# Tuning a minibinder against a bacterial DUF433 protein

The target is a bacterial protein containing DUF433, a domain of unknown function. The site spans helices and neighbouring strands, where charged side chains surround a hydrophobic patch. Facing it is a 93-residue minibinder that presents a set of beta strands and their loops.

Target sequence: MGEAIANLEHKYVTVGKDREAFIRGTRVKVKNLIIHYKSGMPIEEILEGFPNIAPAQLFDALSYYHDNQQEIEASIRRDDLKEIKKEFKLELQLDGTLKRR

Starting binder: GKAEVKVYKKKSGNLYLVVIKGEEAQVFELPKGEPAAKLASLLPIGGTSVSDFTPIQFSLLIKAIEEKLKETNSPKLKNALKEVKKTKRKKFQ

Backbone model:
């Protein structure tokens, strides 16, 4: 018996905790594959960097991305902002502004 | 102190305008459009100070901020645009 009912549209993708999408049976986040794809990395290089991911799984992740583009882009933006805040040691204030420490 | 203005290109290709003045900081995501996409193609991943920008990079950044201002009438973003233009004028007098 599988872990969940298969998604017929994206059979290699599963959604785990915190609604994060993964390649089924791996710890590879769809978002991480998408970031490399968006950077312009050729498919062959992405597969070399993720040797446990087959081409069908990568293309399914790309299909999932385009079907869920707004949510995945928002998640990428949240990660980007978190990293920027950490790099500049910024803290969110009660009035919604960011302050340097 | 002087305003510190940088454009951050993330691995995703997204661009963020970061303005730090004293203890206060502001971060704005640049809209996805032709000016920002072209600017991203001319920048390395990571932070680039606008004081290092070429005239073309300044023009693209200014256009990108102006596009964001059409959607978000933010006084803080207007001030950030003024800082960018001030930096360009100082560099290319």
């Amino acid at each position: 018996m599988g872990e969940a009912i298969a998604n017929l549209e994206h059979k290699y993708v599963t959604v785990g905790k915190d609604r994060e999408a993964f390649i089924r049976g791996t710890r590879v986040k769809v978002k991480n594959l998408i970031i490399h794809y968006k950077s312009g990395m050729p498919i062959e290089e992405i597969l070399e960097g993720f040797p446990n991911i087959a081409p069908a799984q990568l293309f399914d992740a790309l299909s999932y991305y385009h079907d869920n583009q707004q949510e995945i882009e928002a998640s990428i933006r949240r990660d980007d902002l978190k990293e920027i805040k950490k790099e500049f040691k910024l803290e969110l204030q009660l009035d919604g502004t960011l302050k340097r420490r | 102190g002087k305003a510190e203005v940088k454009v951050y290109k993330k691995k995703s290709g997204n661009l963020y305008l970061v303005v730090i003045k004293g203890e206060e900081a502001q971060v704005f995501e640049l809209p996805k459009g032709e000016p920002a996409a072209k600017l991203a193609s001319l920048l390395p991943i990571g932070g680039t100070s606008v004081s290092d920008f070429t005239p073309i990079q300044f023009s693209l950044l200014i256009k990108a901020i102006e596009e964001k201002l059409k959607e978000t009438n933010s006084p803080k973003l207007k001030n950030a645009l003024k800082e960018v233009k001030k930096t360009k004028r100082k560099k290319f007098q």

Every structure and outcome here is a model's prediction, plausible but untested by experiment. Each mutant is built on, and compared with, the working design, meaning the best binder so far. Mutations always refer to the binder.

1. E24I changes Glu24, on the binder's third strand, which has no lasting contact with the target. The mutant ranks about the same and is set aside. Ile24 finds no steady partner either, so trading charge for a hydrophobic surface seems to matter little in this pose.

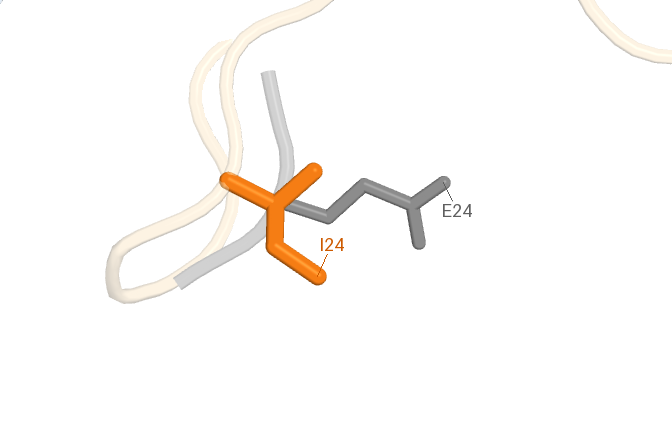
E24I, with the old binder overlaid on the new pose and no target residue near enough to draw; close-ups show old side chains in gray, new ones in orange and target residues in blue. Only one of the repeated predictions is pictured each time, with dashes for its possible hydrogen bonds; some don't hold up in repeat predictions, and the text doesn't count them.

2. Y16N+V18P alters the second strand. Tyr16 hydrogen-bonds to the target's Asp80 and lies against Asp80, Leu81 and Ile84, while Val18 only grazes Ile84. The pair comes out behind in the prediction and is dropped. The model cannot place it reliably: asparagine lacks the ring's reach, and proline removes a backbone NH from a strand, so either could be responsible.

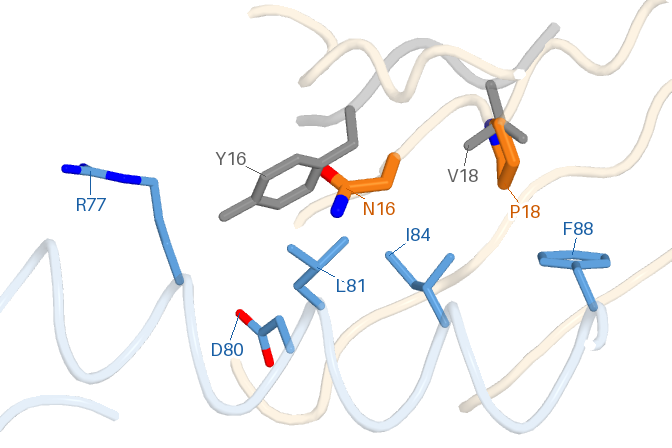
Y16N+V18P near the target's Arg77, Asp80, Leu81, Ile84 and Phe88.

3. E29Q+S51E replaces the third strand's Glu29, salt-bridged to the target's Arg77, and the loop residue Ser51, which has no steady contact. Predicted binding is stronger, and this becomes the working design. Gln29 still rests against Arg77 without the salt bridge, and Glu51 finds no partner. Binder Lys6 and Ala25 now meet the target's Phe88 and Leu98 respectively, while Lys10 leaves target Ile84 and Ser12 loses its bond to target Asp80. A small reseating may explain the gain, but neither mutation can be credited alone.

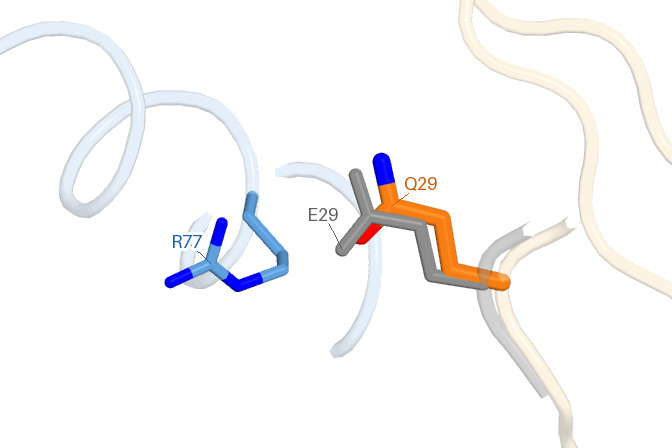
E29Q beside the target's Arg77.

4. Y8H swaps a first-strand tyrosine that leans on the target's Ile84, Glu87 and Phe88. The prediction is essentially level, so Tyr8 stays. His8 keeps the Ile84 and Phe88 contacts and hydrogen-bonds to Glu87, suggesting that a smaller polar ring can do much the same job.

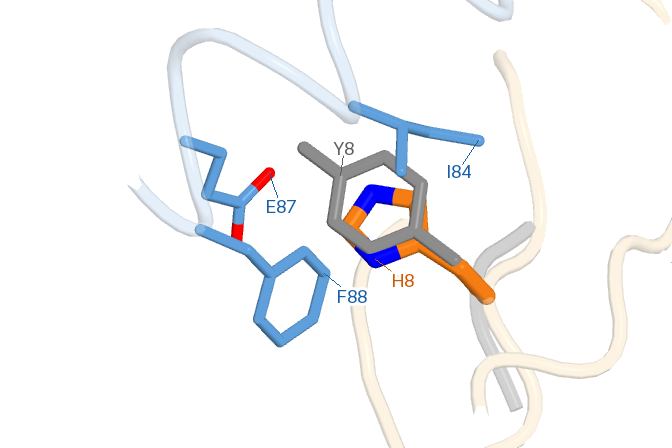
Y8H with the target's Ile84, Glu87 and Phe88.

5. Y16R+E23K changes Tyr16, seated at the target's Asp80, Leu81 and Ile84, and the loop residue Glu23, whose backbone bonds to that of target Arg100. The mutant ranks far worse and is discarded. No dependable pose emerges. Arginine could in principle pair with Asp80, but it may be a poor substitute for a ring against hydrophobic residues, and Lys23 adds positive charge near Arg100.

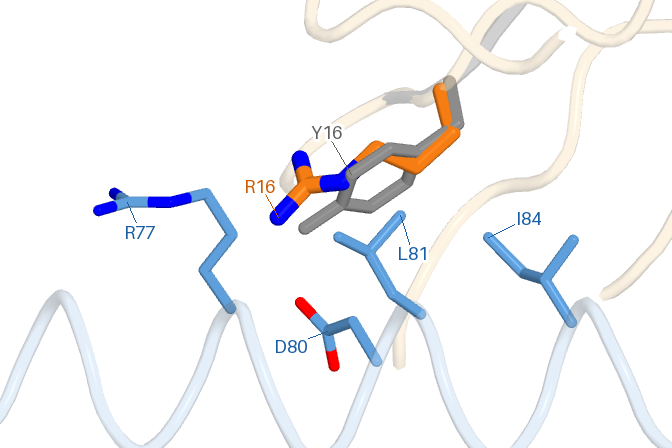
Y16R overlaid on the earlier pose, with the target's Arg77, Asp80, Leu81 and Ile84.

6. E4Y+S12E replaces the first strand's Glu4, salt-bridged to the target's Arg100, and Ser12, a loop residue brushing the target's Ile35, Lys38, Ile76 and Asp80. The modelled interaction gets weaker, and neither change is kept. The pose is uncertain, but tyrosine cannot form the salt bridge, and Glu12 would bring a negative charge close to Asp80.

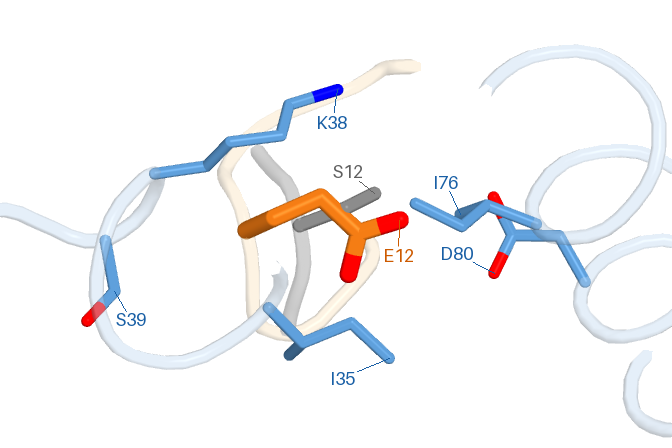
S12E overlaid on the earlier pose, among the target's Ile35, Lys38, Ser39, Ile76 and Asp80.

7. S12L+Q29P revisits that lightly touching serine and changes Gln29, which lies against the target's Arg77. This pair ranks worse and is left behind. With no trustworthy pose, the cause stays open: leucine may crowd the loop, or proline may distort the third strand.

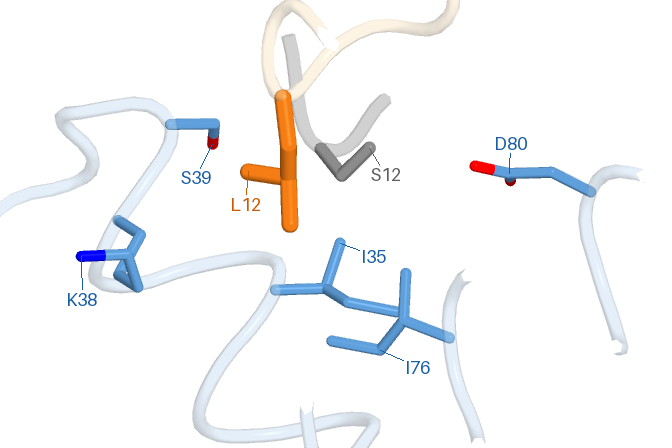
S12L among the target's Ile35, Lys38, Ser39, Ile76 and Asp80.

8. V27I adds one carbon to a third-strand valine that touches the target's Leu98. It comes out ahead in the prediction and joins the working design. Ile27 keeps Leu98 and also reaches target Leu81. The credit is clear for this single mutation, and the likely reason is fuller packing from a side chain that remains beta-branched and suited to a strand.

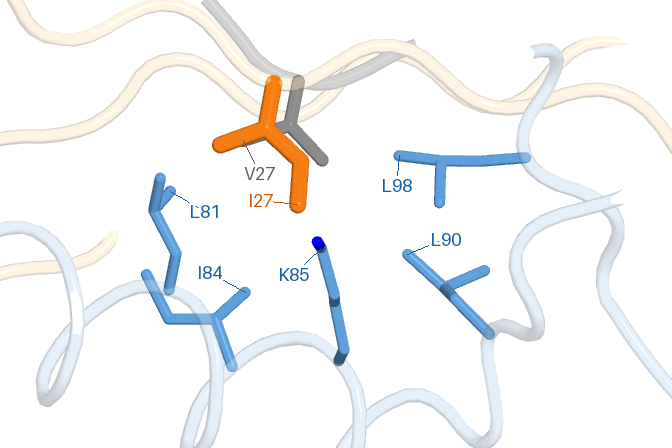
V27I with the target's Leu81, Ile84, Lys85, Leu90 and Leu98.

9. K6Y+E24I changes the first strand's Lys6, resting on the target's Phe88, and Glu24, which by now forms a salt bridge with target Lys99. The mutant ranks better, and both mutations carry forward. Tyr6 stays on Phe88, plausibly a better match as ring against ring, and Ile24 lies along Lys99 without the charge pair. E24I alone was neutral earlier, but it had no contact then, so the gain cannot safely be assigned to K6Y.

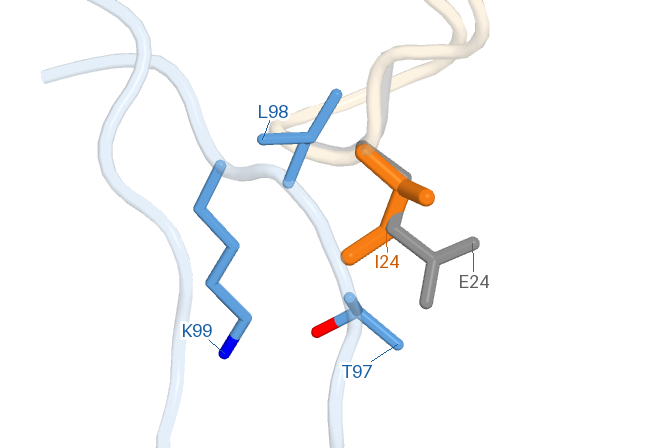
E24I next to the target's Thr97, Leu98 and Lys99.

10. N14Q+A25P alters the second strand's Asn14, hydrogen-bonded to the target's Asp80, and the third strand's Ala25, which touches target Leu90 and pairs backbone to backbone with Leu98. Predicted binding is much weaker, and the working design stands. The model finds no convincing pose. Proline probably disrupts the strand pairing, and the longer glutamine may also fit Asp80 poorly.

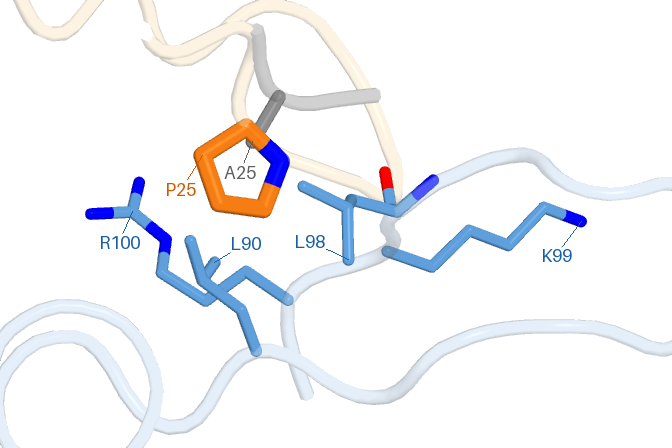
A25P overlaid on the earlier pose, with the target's Leu90, Leu98, Lys99 and Arg100.

11. V18E+A25L changes Val18, now against the target's Phe88, and Ala25, at the target's Leu90 and Leu98. It falls far behind in the prediction and is rejected. The binder shifts, leaving Glu18 scarcely touching Phe88 and Leu25 without a steady partner. Binder Tyr6 and Ile20 also lose Phe88. A charge on the hydrophobic patch, extra bulk at the strand pairing, or both could be to blame.

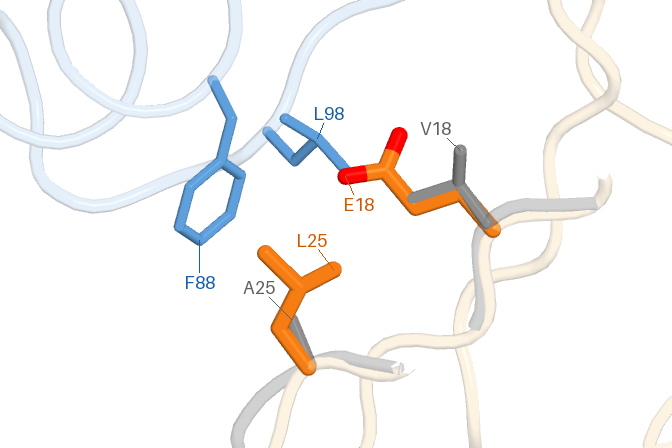
V18E+A25L, with the old binder overlaid on the new pose, near the target's Phe88 and Leu98.

12. Y16K+E23D replaces the tyrosine at the target's Asp80, Leu81 and Ile84 and shortens the glutamate whose backbone meets target Arg100. The modelled interaction gets much weaker, so both are dropped. Asp23 preserves the backbone bond, but Lys16 retains only Ile84. Binder Lys10 gains a salt bridge to Asp80, while Asn14 loses its bond there. Losing the tyrosine looks the likelier cause.

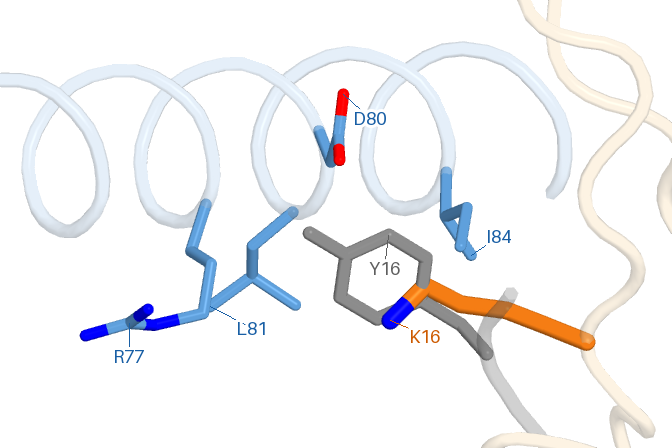
Y16K with the target's Arg77, Asp80, Leu81 and Ile84.

13. Y16E+I20L changes the same tyrosine along with the second strand's Ile20, which touches the target's Phe88 and Arg100. The result ranks far worse and is not kept. Glu16 touches target Ile84 and forms a salt bridge with Arg77, but neither it nor binder Asn14 bonds to Asp80. Leu20 loses Phe88. The new charge pair apparently cannot repay the lost hydrogen bonds and packing.

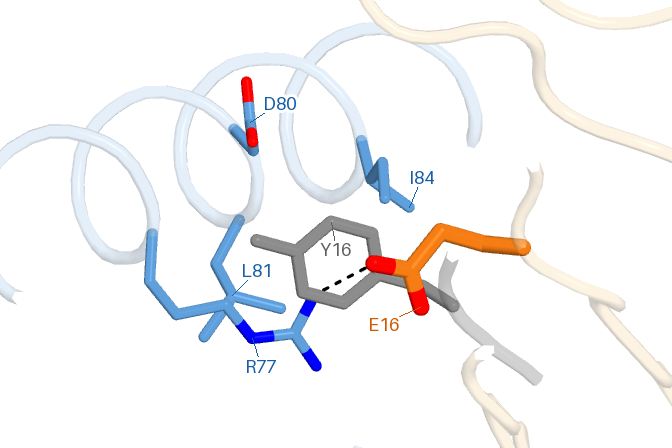
Y16E with the target's Arg77, Asp80, Leu81 and Ile84.

14. K10P+I27F replaces the first strand's Lys10, which touches the target's Asp80 and forms a salt bridge with Glu83, and Ile27, between the target's Leu81 and Leu98. The ranking hardly moves, and the working design is unchanged. Pro10 still touches Asp80, and Phe27 keeps both leucines. Fresh hydrogen bonds from binder Tyr8 to Glu83 and from Ser12 to Asp80 may offset the lost salt bridge.

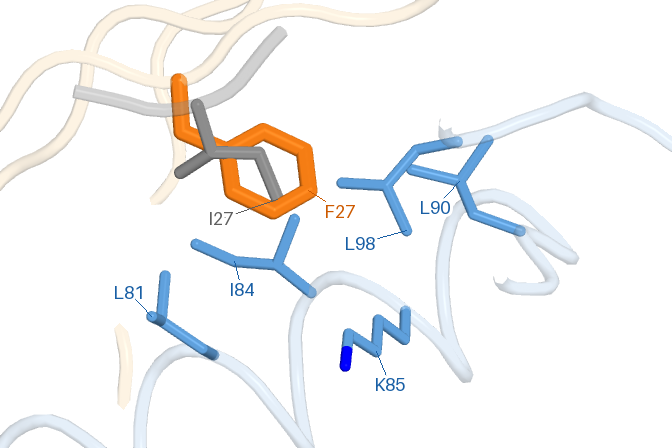
I27F with the target's Leu81, Ile84, Lys85, Leu90 and Leu98.

15. K10A+K32E trims that same Lys10 and reverses the charge of the loop residue Lys32, which pairs with the target's Glu73 but sits near its Lys38. Predicted binding is stronger, making this the new working design. Glu32 pairs with Lys38 and sits near Glu73, exchanging one attraction and repulsion for another. Ala10 keeps target Asp80, while binder Tyr8 and the Lys11 backbone now bond to target Glu83. Either change may help, and the contacts do not settle which.

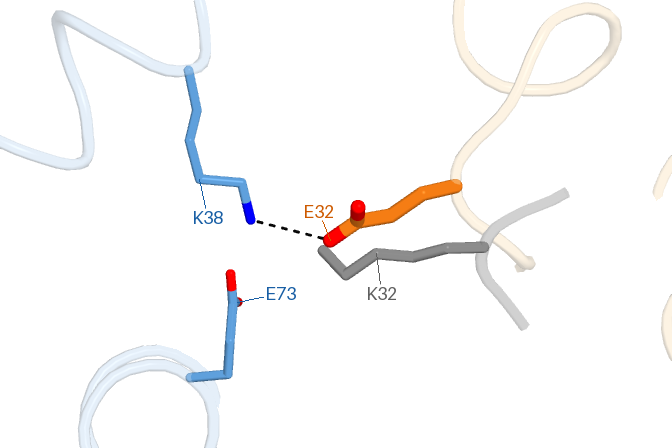
K32E with the target's Lys38 and Glu73.

16. Y6M+E23G changes Tyr6, on the target's Phe88, and Glu23, backbone-bonded to target Arg100. The prediction is about even, and the mutant is passed over. Met6 still covers Phe88 and Gly23 keeps the backbone bond, suggesting that neither contact needs a specific side chain.

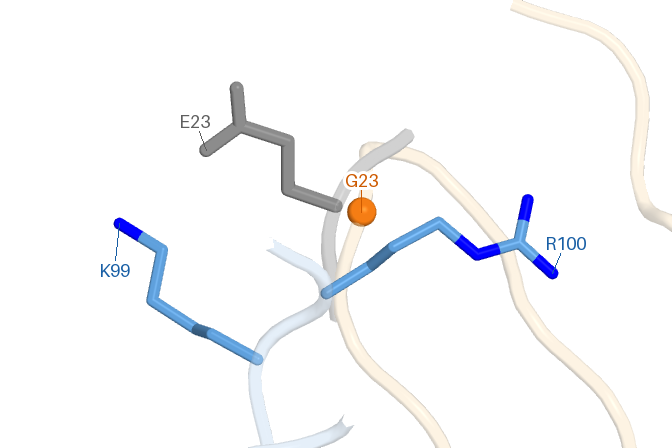
E23G beside the target's Lys99 and Arg100.

17. Y8Q+G47N replaces Tyr8, which bonds to the target's Glu83 and touches Ile84 and Glu87, and the fourth strand's Gly47, whose backbone bonds to Glu87. The mutant ranks about the same and is not adopted. Gln8 retains only Ile84, while Asn47 bonds to Glu87 and reaches target Phe88, so losses and gains may cancel.

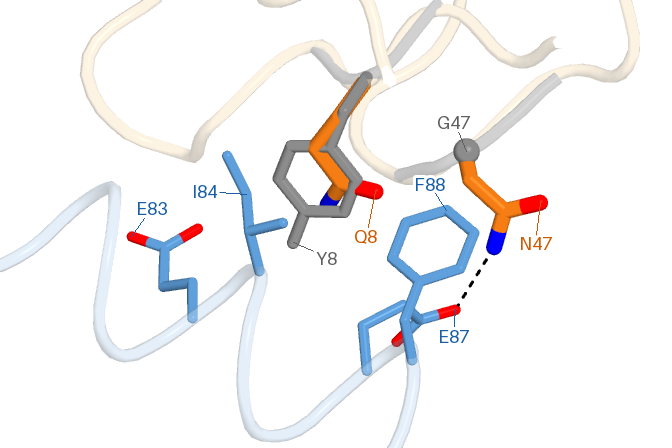
Y8Q+G47N with the target's Glu83, Ile84, Glu87 and Phe88.

18. E4W+Y16P changes Glu4, paired with the target's Arg100, and Tyr16, which bonds to target Asp80 and touches Ile84. It comes out far behind in the prediction and is discarded. The model cannot settle on a placement. Tryptophan forfeits the salt bridge, while proline removes the ring and hydroxyl and probably strains the strand.

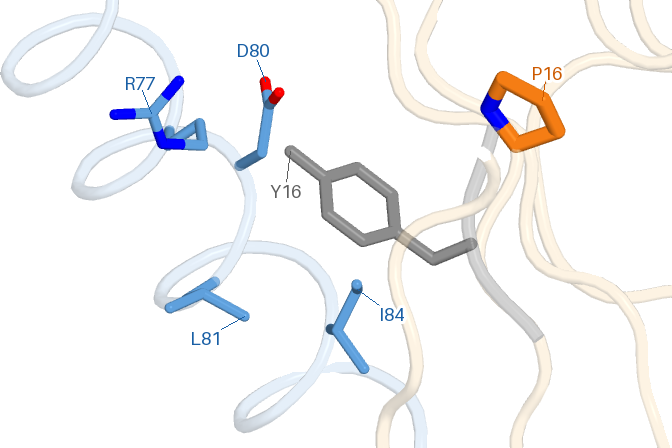
Y16P overlaid on the earlier pose, with the target's Arg77, Asp80, Leu81 and Ile84.

The best design overall is mutant 15, carrying K6Y+K10A+E24I+V27I+E29Q+K32E+S51E. It ranks far better than the start, and its interface is predicted with confidence.

Final binder: GKAEVYVYKAKSGNLYLVVIKGEIAQIFQLPEGEPAAKLASLLPIGGTSVEDFTPIQFSLLIKAIEEKLKETNSPKLKNALKEVKKTKRKKFQ

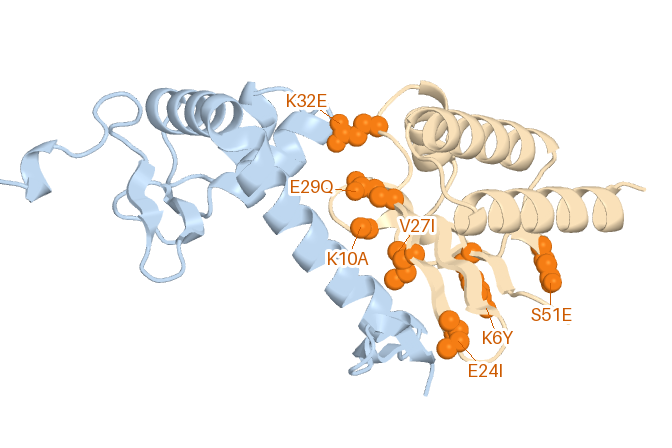
The final complex, with the target in pale blue, the binder in pale orange and side chains that differ from the start as orange spheres.

So what does this target want? On its helical side, the predictions favor binder Tyr16, which offers a hydroxyl to the target's Asp80 and a ring to Ile84, with small polar Ser12 and Asn14 also bonding to Asp80. Every mutant lacking Tyr16 ranks lower, although each carries a second change.

On the hydrophobic patch, the predictions favor binder Ile27 against the target's Leu81, Ile84 and Leu98, and Val18, Ile20 and a tyrosine or methionine at position 6 around target Phe88. Binder position 8 accepts tyrosine or histidine. Along the target's strand, they favor a small Ala25 for backbone pairing with Leu98, a backbone bond from binder position 23 to Arg100, and Glu4 to pair with Arg100's charge.

The salt bridges of the binder's original Lys10, Glu24 and Glu29 appear dispensable. The changes to avoid, judging from paired mutations, are proline within the second and third strands, charge at positions 16 or 18, and extra bulk at 12 or 25.